Minibinder recognition of a Filimonas receiver domain

The starting design was a 91-residue helical minibinder, modelled with its first two helices and their connecting loop against a response regulator receiver domain-containing protein from Filimonas. All structures and binding outcomes described here were predicted by computer rather than measured.

Target sequence: MIRKILLADDDGDDRLIFTEVFDLLGDSKATLSVVENGLEVISFLESITEDGHLPNLIILDHNMPKMNGKQALEYLKNTHRYKNINVIIYSTYNDASFIGECEKLGAASIVVKPSSYDEYVAMVQDFLKLS

Starting binder sequence: MSLLERVRRLFRIFRGDPRGKMLFLKYLVERELRRRASRSARLRREKEELLALLGRWKEEAARGELRVTEEEIEYVARRADELIEEDRRER

Here is the predicted structure of the unmutated complex.
């Protein structure tokens, strides 16, 4: 079974590093799709006609234009077709109030963006286990 | 995007982590330099020398002995990019 991961992040460097680490790990049983904001997450999901092709894991940067990560999370968890997809909020900071709100909305976890190679590799390895 | 441009963007994220930069650089360089065989014996030799250097740096890192500087990492990234471009032109 192919694990399907969707990353939403508006920062080109963040998308690049994630993609390169994902490729470095070389998991032949996982695929990565990348979009740039919460509205594109919705468009991507709506383009999928078979529920078996939906992502197993959605990773949402919070600070995105148009529809931010919390807004996208809320939409996903309030939509029957998508509510069981694991959603991780991927943020540059960990404000306790923000974390609590995302947990109440149903986020699987909230992850602070790493700044070291070892931490980044470990983070993506963990994502591959959850998907 | 060139190898050097890609490396520079990635290295902004790993600021202050030369070991991590070296490990990531090794991955990127190996992927690009081994993508296709070079016609030139000189290019093949120079590619192998860079790959051997990166291999030694990885072994040193595994032993806790890595002393690589940011400048040396940048030099290797630039040199690898030059070899890739030179190989492309000779095709």
């Amino acid at each position: 079974m192919i694990r399907k991961i969707l990353l939403a992040d508006d920062d080109g460097d963040d998308r690049l590093i994630f993609t390169e680490v994902f490729d470095l790990l070389g998991d032949s049983k996982a695929t990565l799709s990348v979009v740039e904001n919460g509205l594109e997450v919705i468009s991507f999901l709506e383009s999928i006609t078979e529920d078996g092709h939906l992502p197993n894991l959605i990773i949402l940067d919070h600070n995105m234009p148009k529809m931010n990560g919390k807004q996208a999370l809320e939409y996903l968890k309030n939509t029957h077709r998508y509510k069981n997809i694991n959603v991780i909020i991927y943020s540059t900071y960990n404000d306790a109030s923000f974390i609590g709100e995302c947990e109440k909305l149903g986020a699987a976890s909230i992850v602070v963006k790493p700044s070291s190679y070892d931490e980044y590799v470990a983070m993506v390895q963990d994502f591959l286990k959850l998907s | 995007m060139s190898l050097l441009e890609r490396v520079r963007r990635l290295f902004r994220i790993f600021r202050g982590d030369p070991r991590g930069k070296m490990l990531f650089l090794k991955y990127l360089v190996e992927r690009e330099l081994r993508r296709r065989a070079s016609r030139s014996a000189r290019l093949r030799r120079e590619k192998e020398e860079l790959l051997a250097l990166l291999g030694r740096w990885k072994e040193e890192a595994a032993r806790g002995e890595l002393r690589v500087t940011e400048e040396e990492i940048e030099y290797v990234a630039r040199r690898a990019d030059e070899l890739i471009e030179e190989d492309r032109r000779e095709r």

Binder Leu10, Ile13, Phe14 and Phe24 gathered around Ile17 on a target helix, while binder Leu23 and Phe24 lay against target Tyr117. Binder arginines formed salt bridges around this hydrophobic centre: Arg9 and Arg12 with target Asp13, Arg6 and Arg31 with target Glu20, and Arg19 with target Asp118. Each design below was made by mutating the template, the best binder so far, and was compared with it.

1. With p.Ile13Val/p.Leu23Phe, the design scored far below the template. Binder Ile13 had rested on target Ile17, and binder Leu23 on target Tyr117, but the mutant could not be placed reliably. Either shortening the first side chain or enlarging the second may have spoiled the fit.

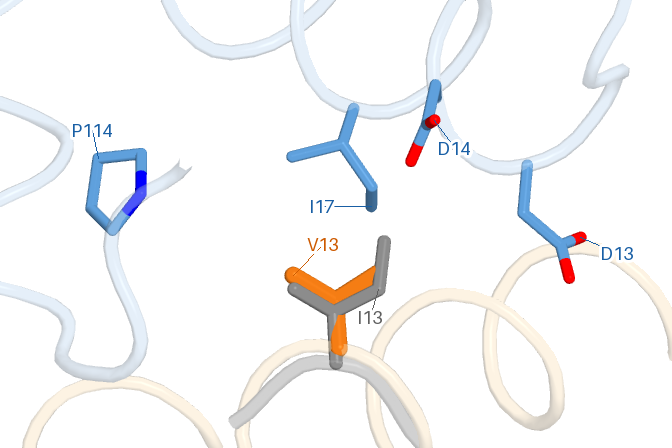
The p.Ile13Val site with target Asp13, Asp14, Ile17 and Pro114, showing the old side chain in gray, the new in orange and target residues in blue. Throughout, dashed lines are the polar contacts of just the one model drawn; the text follows the consensus of the predictions, so the two can differ.

2. The pair p.Phe24Val/p.Tyr27Arg was predicted to be severely damaging. Binder Phe24 had spanned target Ile17, Glu20, Val21, Leu24 and Tyr117, and binder Tyr27 had covered target Asp23 and Leu24. No dependable binding mode remained, plausibly because losing both rings removed much of the nonpolar contact surface.

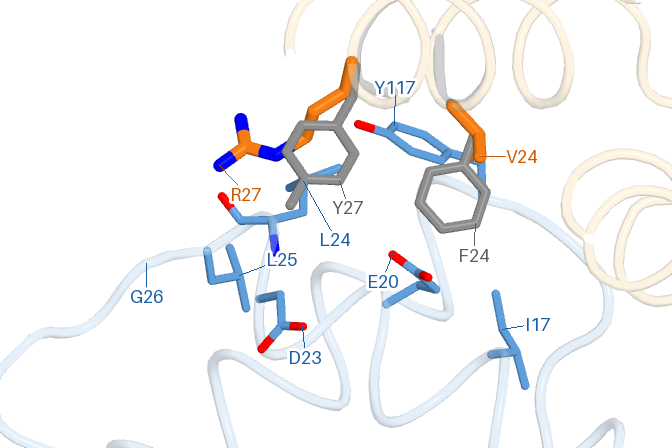
The p.Phe24Val/p.Tyr27Arg variant laid onto the template's pose, with target Ile17, Glu20, Asp23, Leu24 and Tyr117.

3. Predicted binding was greatly reduced by p.Asp17Trp/p.Leu28Met. Asp17 in the binder loop had hydrogen-bonded to the backbone of target Tyr117, whereas binder Leu28 had only grazed target Glu20. The mutant's placement was uncertain. Tryptophan cannot accept a hydrogen bond as a carboxylate does, making it the likelier cause.

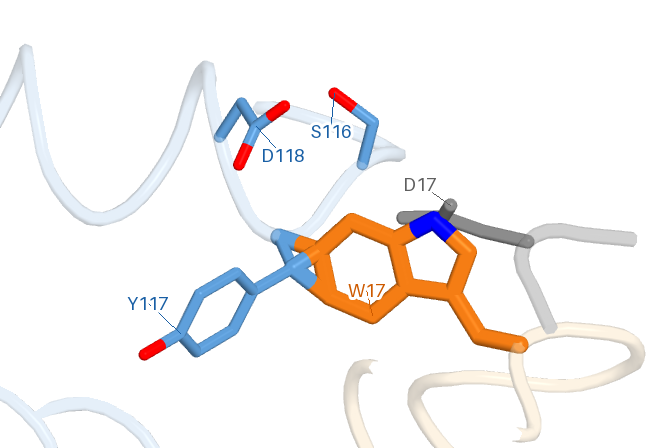
The p.Asp17Trp site beside target Ser116, Tyr117 and Asp118.

4. The p.Phe14Leu/p.Tyr27His design outperformed the template in silico and replaced it. In the binder loop, Leu14 kept the phenylalanine's contacts with target Ile17 and Ser116 but gave up Ser115, Tyr117 and Tyr120. Binder His27 still lay against target Asp23 and Leu24, and added a hydrogen bond to Asp23. Binder Arg31 gained a salt bridge to that same aspartate, while binder Phe24 lost touch with target Leu24. Better polar pairing may have outweighed the lost packing, though neither mutation was tested alone.

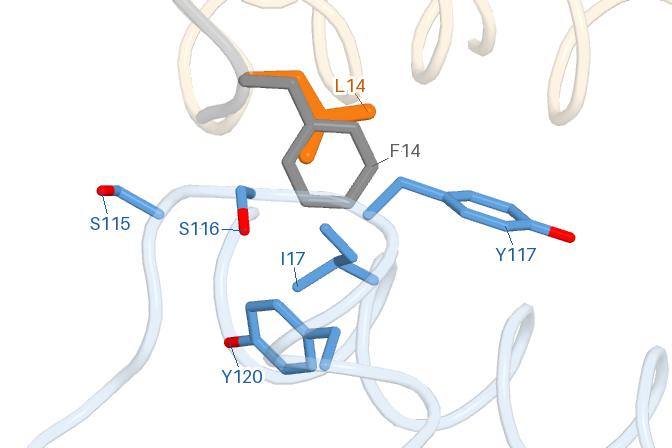
The p.Phe14Leu site among target Ile17, Ser115, Ser116, Tyr117 and Tyr120.

5. Introducing p.Leu10Met/p.Asp17Leu sharply reduced predicted binding. Binder Leu10 had nestled against target Leu16, Ile17 and Glu20, while binder Asp17 had touched target Ser116 and bonded to the Tyr117 backbone. Once more a design lacking this aspartate had no convincing placement, suggesting that its hydrogen bond mattered, although the methionine may have contributed.

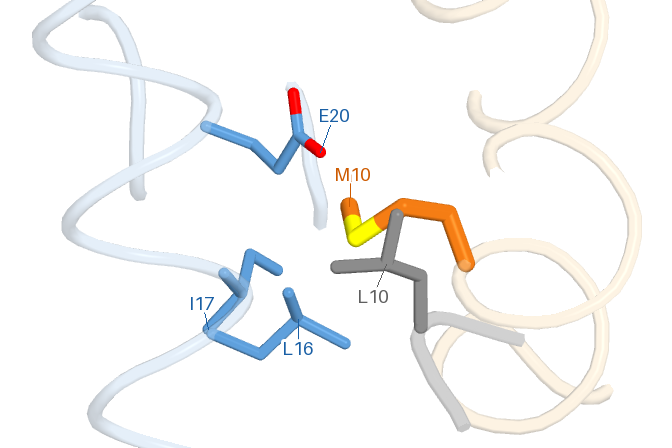
The p.Leu10Met site facing target Leu16, Ile17 and Glu20.

6. The pair p.Leu10Ile/p.Leu28Met was predicted to be advantageous, and both mutations entered the template. Binder Ile10 retained contact with target Leu16, Ile17 and Glu20, and binder Met28 leaned on Glu20 as the leucine had. Binder Arg6 lost its salt bridge to that glutamate. These contacts did not explain the gain, but the acceptance of Met28 pointed further toward the tryptophan as the problem in design 3.

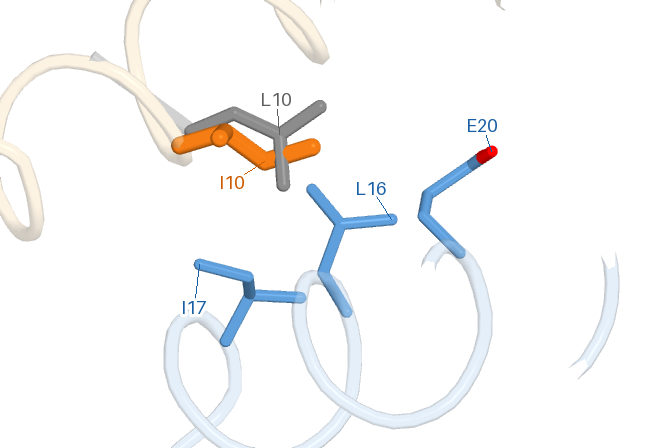
The p.Leu10Ile site facing target Leu16, Ile17 and Glu20.

7. With p.Ala41Pro/p.Leu51Ile, predicted binding was essentially unchanged, and the template was kept. Both positions lay in the binder's third helix and had no persistent target contact before or after, which probably explained the tolerance.

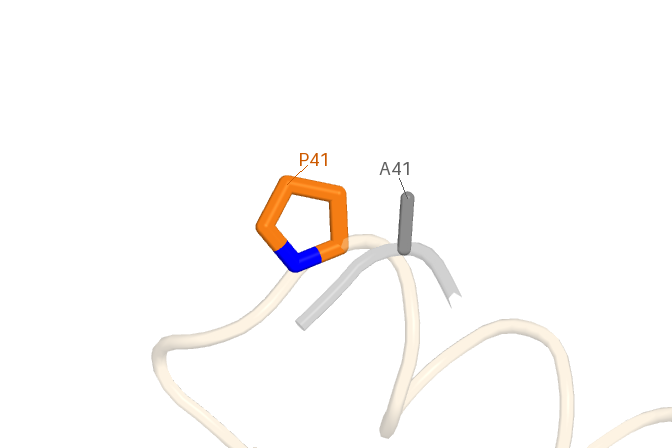
The p.Ala41Pro site, with no target residue near enough to draw.

8. The single mutation p.Arg31Gln scored far below the template. Binder Arg31, on the second helix, had formed salt bridges with target Glu20 and Asp23; glutamine merely brushed Asp23. Binder Arg6 regained its bridge to target Glu20 without making up the loss. This acidic patch appeared to need a long, positively charged partner at binder position 31.

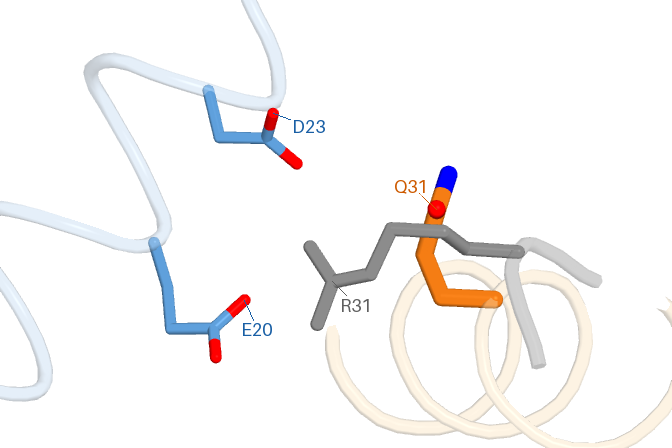
The p.Arg31Gln site opposite target Glu20 and Asp23.

9. The p.Arg12Leu/p.Leu23Ile design underperformed in silico. Binder position 12 lost its salt bridge to target Asp13, and binder Arg9 lost a hydrogen bond to the backbone of target Gly12. Binder Ile23 still met target Tyr117, and binder Phe24 recovered contact with target Leu24. The missing polar contacts were a plausible cause, but the altered shape at position 23 could also have counted.

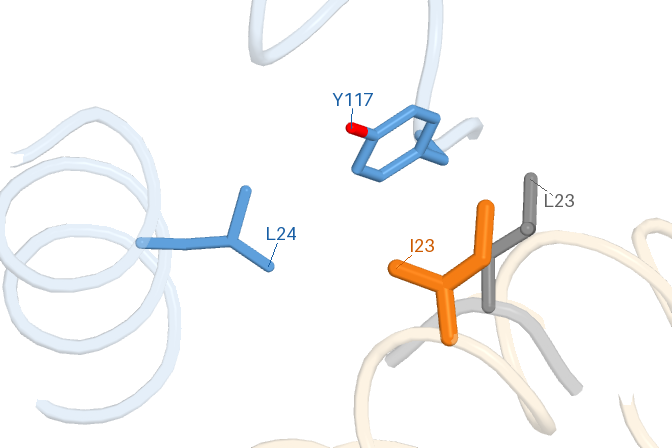
The p.Leu23Ile site near target Leu24 and Tyr117.

10. Combining p.Arg19Lys/p.Arg31Asn was predicted to be highly damaging. Binder Lys19 preserved the salt bridge to target Asp118, but binder Asn31 lost the bridges to target Glu20 and Asp23 and scarcely reached the latter. The resemblance to design 8 suggested that the short, neutral amide was chiefly responsible.

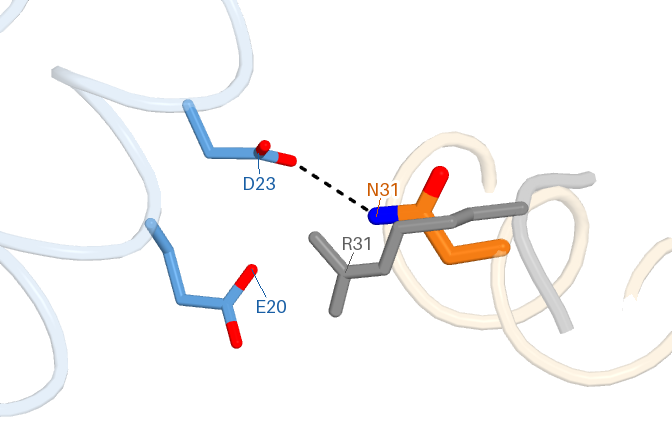
The p.Arg31Asn site opposite target Glu20 and Asp23.

11. On its own, p.Leu23Val reduced predicted binding. Binder Val23 remained against target Tyr117, which now also touched binder Arg19. The shorter, beta-branched valine may have covered the aromatic ring less well than leucine, or suited the binder helix less. Isoleucine in design 9 shared that branching.

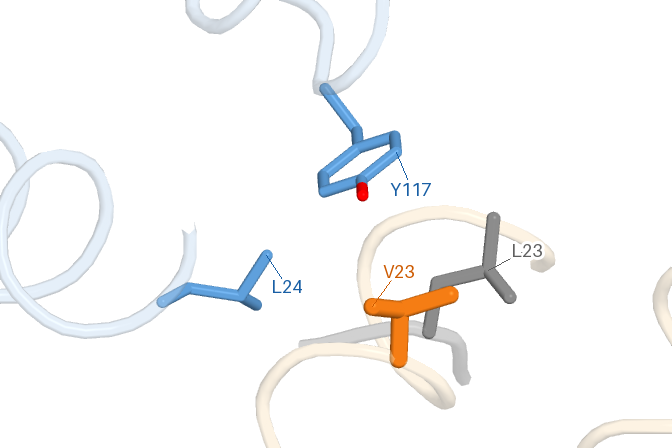
The p.Leu23Val site near target Leu24 and Tyr117.

12. The p.Arg19Trp design underperformed in silico by a wide margin. The salt bridge from binder Arg19 to target Asp118 gave way to glancing contacts with target Tyr117 and Asp118. Aromatic bulk apparently could not stand in for charge pairing here.

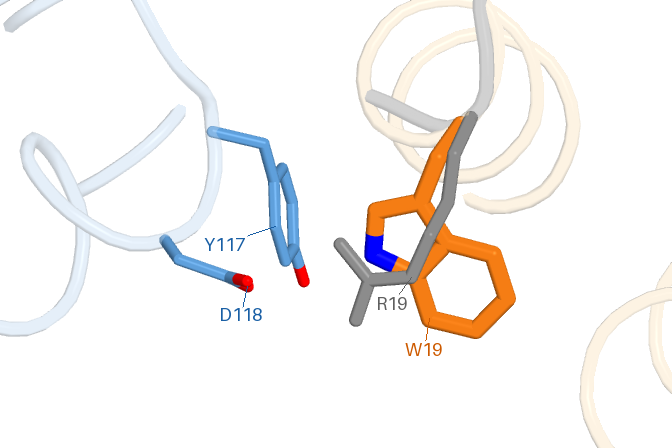
The p.Arg19Trp site beside target Tyr117 and Asp118.

13. Predicted binding fell steeply with p.Arg12Ile/p.Leu23Phe. Binder position 12 again lost its bridge to target Asp13, while binder Phe23 maintained contact with target Tyr117. Phenylalanine had now appeared in two heavily penalized designs and may have been too bulky, but it was never separated from a companion mutation.

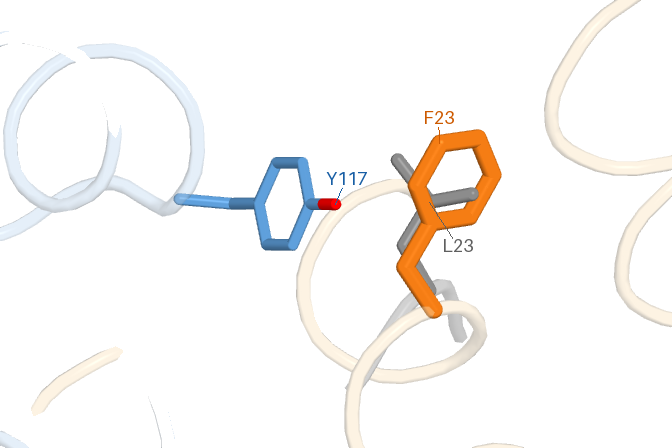
The p.Leu23Phe site with target Tyr117.

14. The design carrying p.Gly20Met/p.His27Gln scored far below the template. Binder Gly20 had sat just within reach of target Tyr117, and binder His27 had hydrogen-bonded to target Asp23 while touching Leu24. No reliable complex emerged. Methionine may have crowded the tyrosine, or glutamine may have failed to reproduce the histidine ring's contacts.

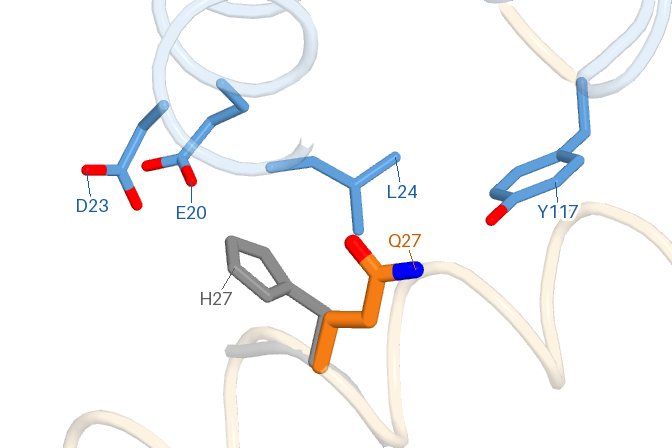
The p.His27Gln site, with the variant laid onto the template's pose, near target Glu20, Asp23, Leu24 and Tyr117.

15. By itself, p.Leu14Ser was predicted to be strongly damaging. Binder Leu14 had lain against target Ile17 and Ser116, and with serine the binder had no well-defined position on the target. Since both phenylalanine and leucine had supported a modelled complex, this loop site seemed to require a sizeable hydrophobic side chain.

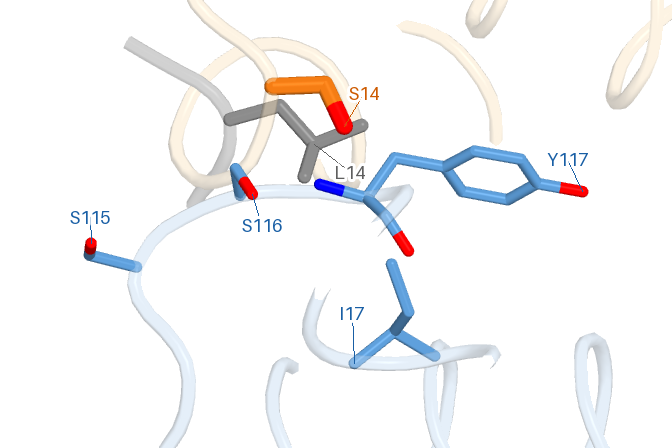
The p.Leu14Ser site among target Ile17, Ser115, Ser116 and Tyr117.

16. Predicted binding was improved by p.Phe11Met, which was carried into the template. Neither side chain at this position in the binder's first helix made lasting contact with the target. The contacts therefore offered no explanation, although an indirect effect on the binder's own packing was possible.

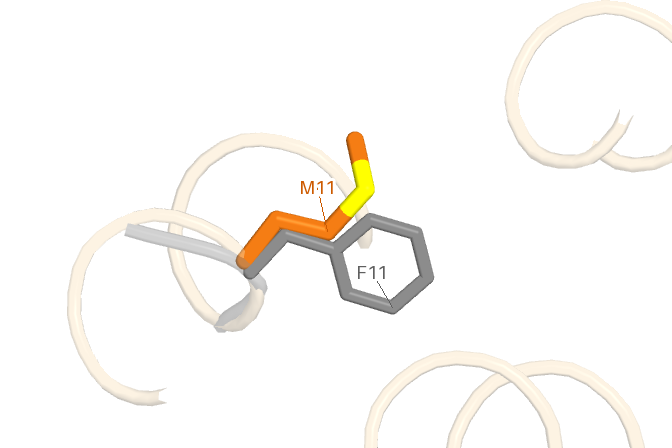
The p.Phe11Met site, with no target residue close enough to show.

17. The mutation p.Ala77Ile underperformed severely in silico. Ala77, in the binder's fourth helix, had no stable target contact, yet the mutant could not be positioned with any certainty. The larger side chain may have disturbed the fold supporting the interface.

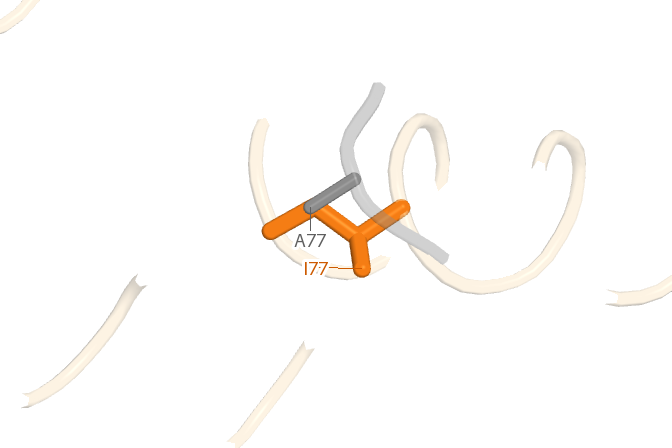
The p.Ala77Ile site, with no target residue within drawing range.

18. With p.Val68Ala/p.Glu70Pro, the design scored far below the template. Neither binder position, one in a loop and the other in the fourth helix, engaged the target before or after. Nevertheless, binder Arg9 lost its hydrogen bond to target Gly12 and binder Ile10 its contact with target Glu20, suggesting a shift transmitted through the fold.

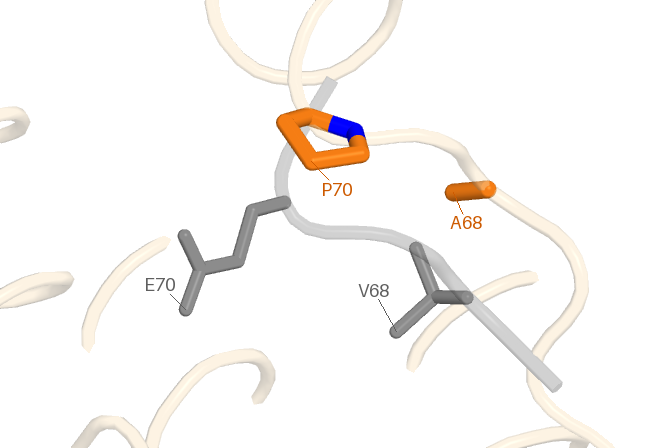
The p.Val68Ala/p.Glu70Pro sites, with no target residue near enough to draw.

The best binder was design 16, carrying p.Leu10Ile/p.Phe11Met/p.Phe14Leu/p.Tyr27His/p.Leu28Met. It scored far above the starting design, and its interface was predicted with confidence.

Final binder sequence: MSLLERVRRIMRILRGDPRGKMLFLKHMVERELRRRASRSARLRREKEELLALLGRWKEEAARGELRVTEEEIEYVARRADELIEEDRRER

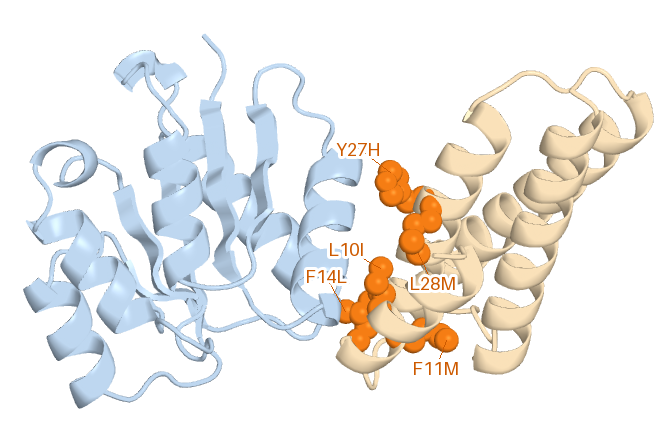
The whole final complex, with the target in pale blue, the binder in pale orange and side chains that differ from the start as orange spheres.

The predictions favored a hydrophobic centre over target Ile17 and Tyr117, supplied by binder Ile10, Ile13, Leu14, Leu23 and Phe24. Single mutations supported a substantial nonpolar side chain at position 14 and leucine over valine at 23. Around that centre, they favored positive charges facing the target's acids, most clearly binder Arg31 against target Glu20 and Asp23, and binder Arg19 against target Asp118. Binder Arg9 and Arg12 similarly paired with target Asp13. Evidence for binder Arg12, the hydrogen-bonding Asp17 and His27, and Ile10 with Met28 came only from paired mutations, whereas Met11 helped on its own without a steady target contact. The predictions argued against neutralizing the interface arginines, shrinking the central hydrophobic residues, or placing bulky groups at binder positions 17 and 20, and for caution with distant mutations that might disturb the supporting fold.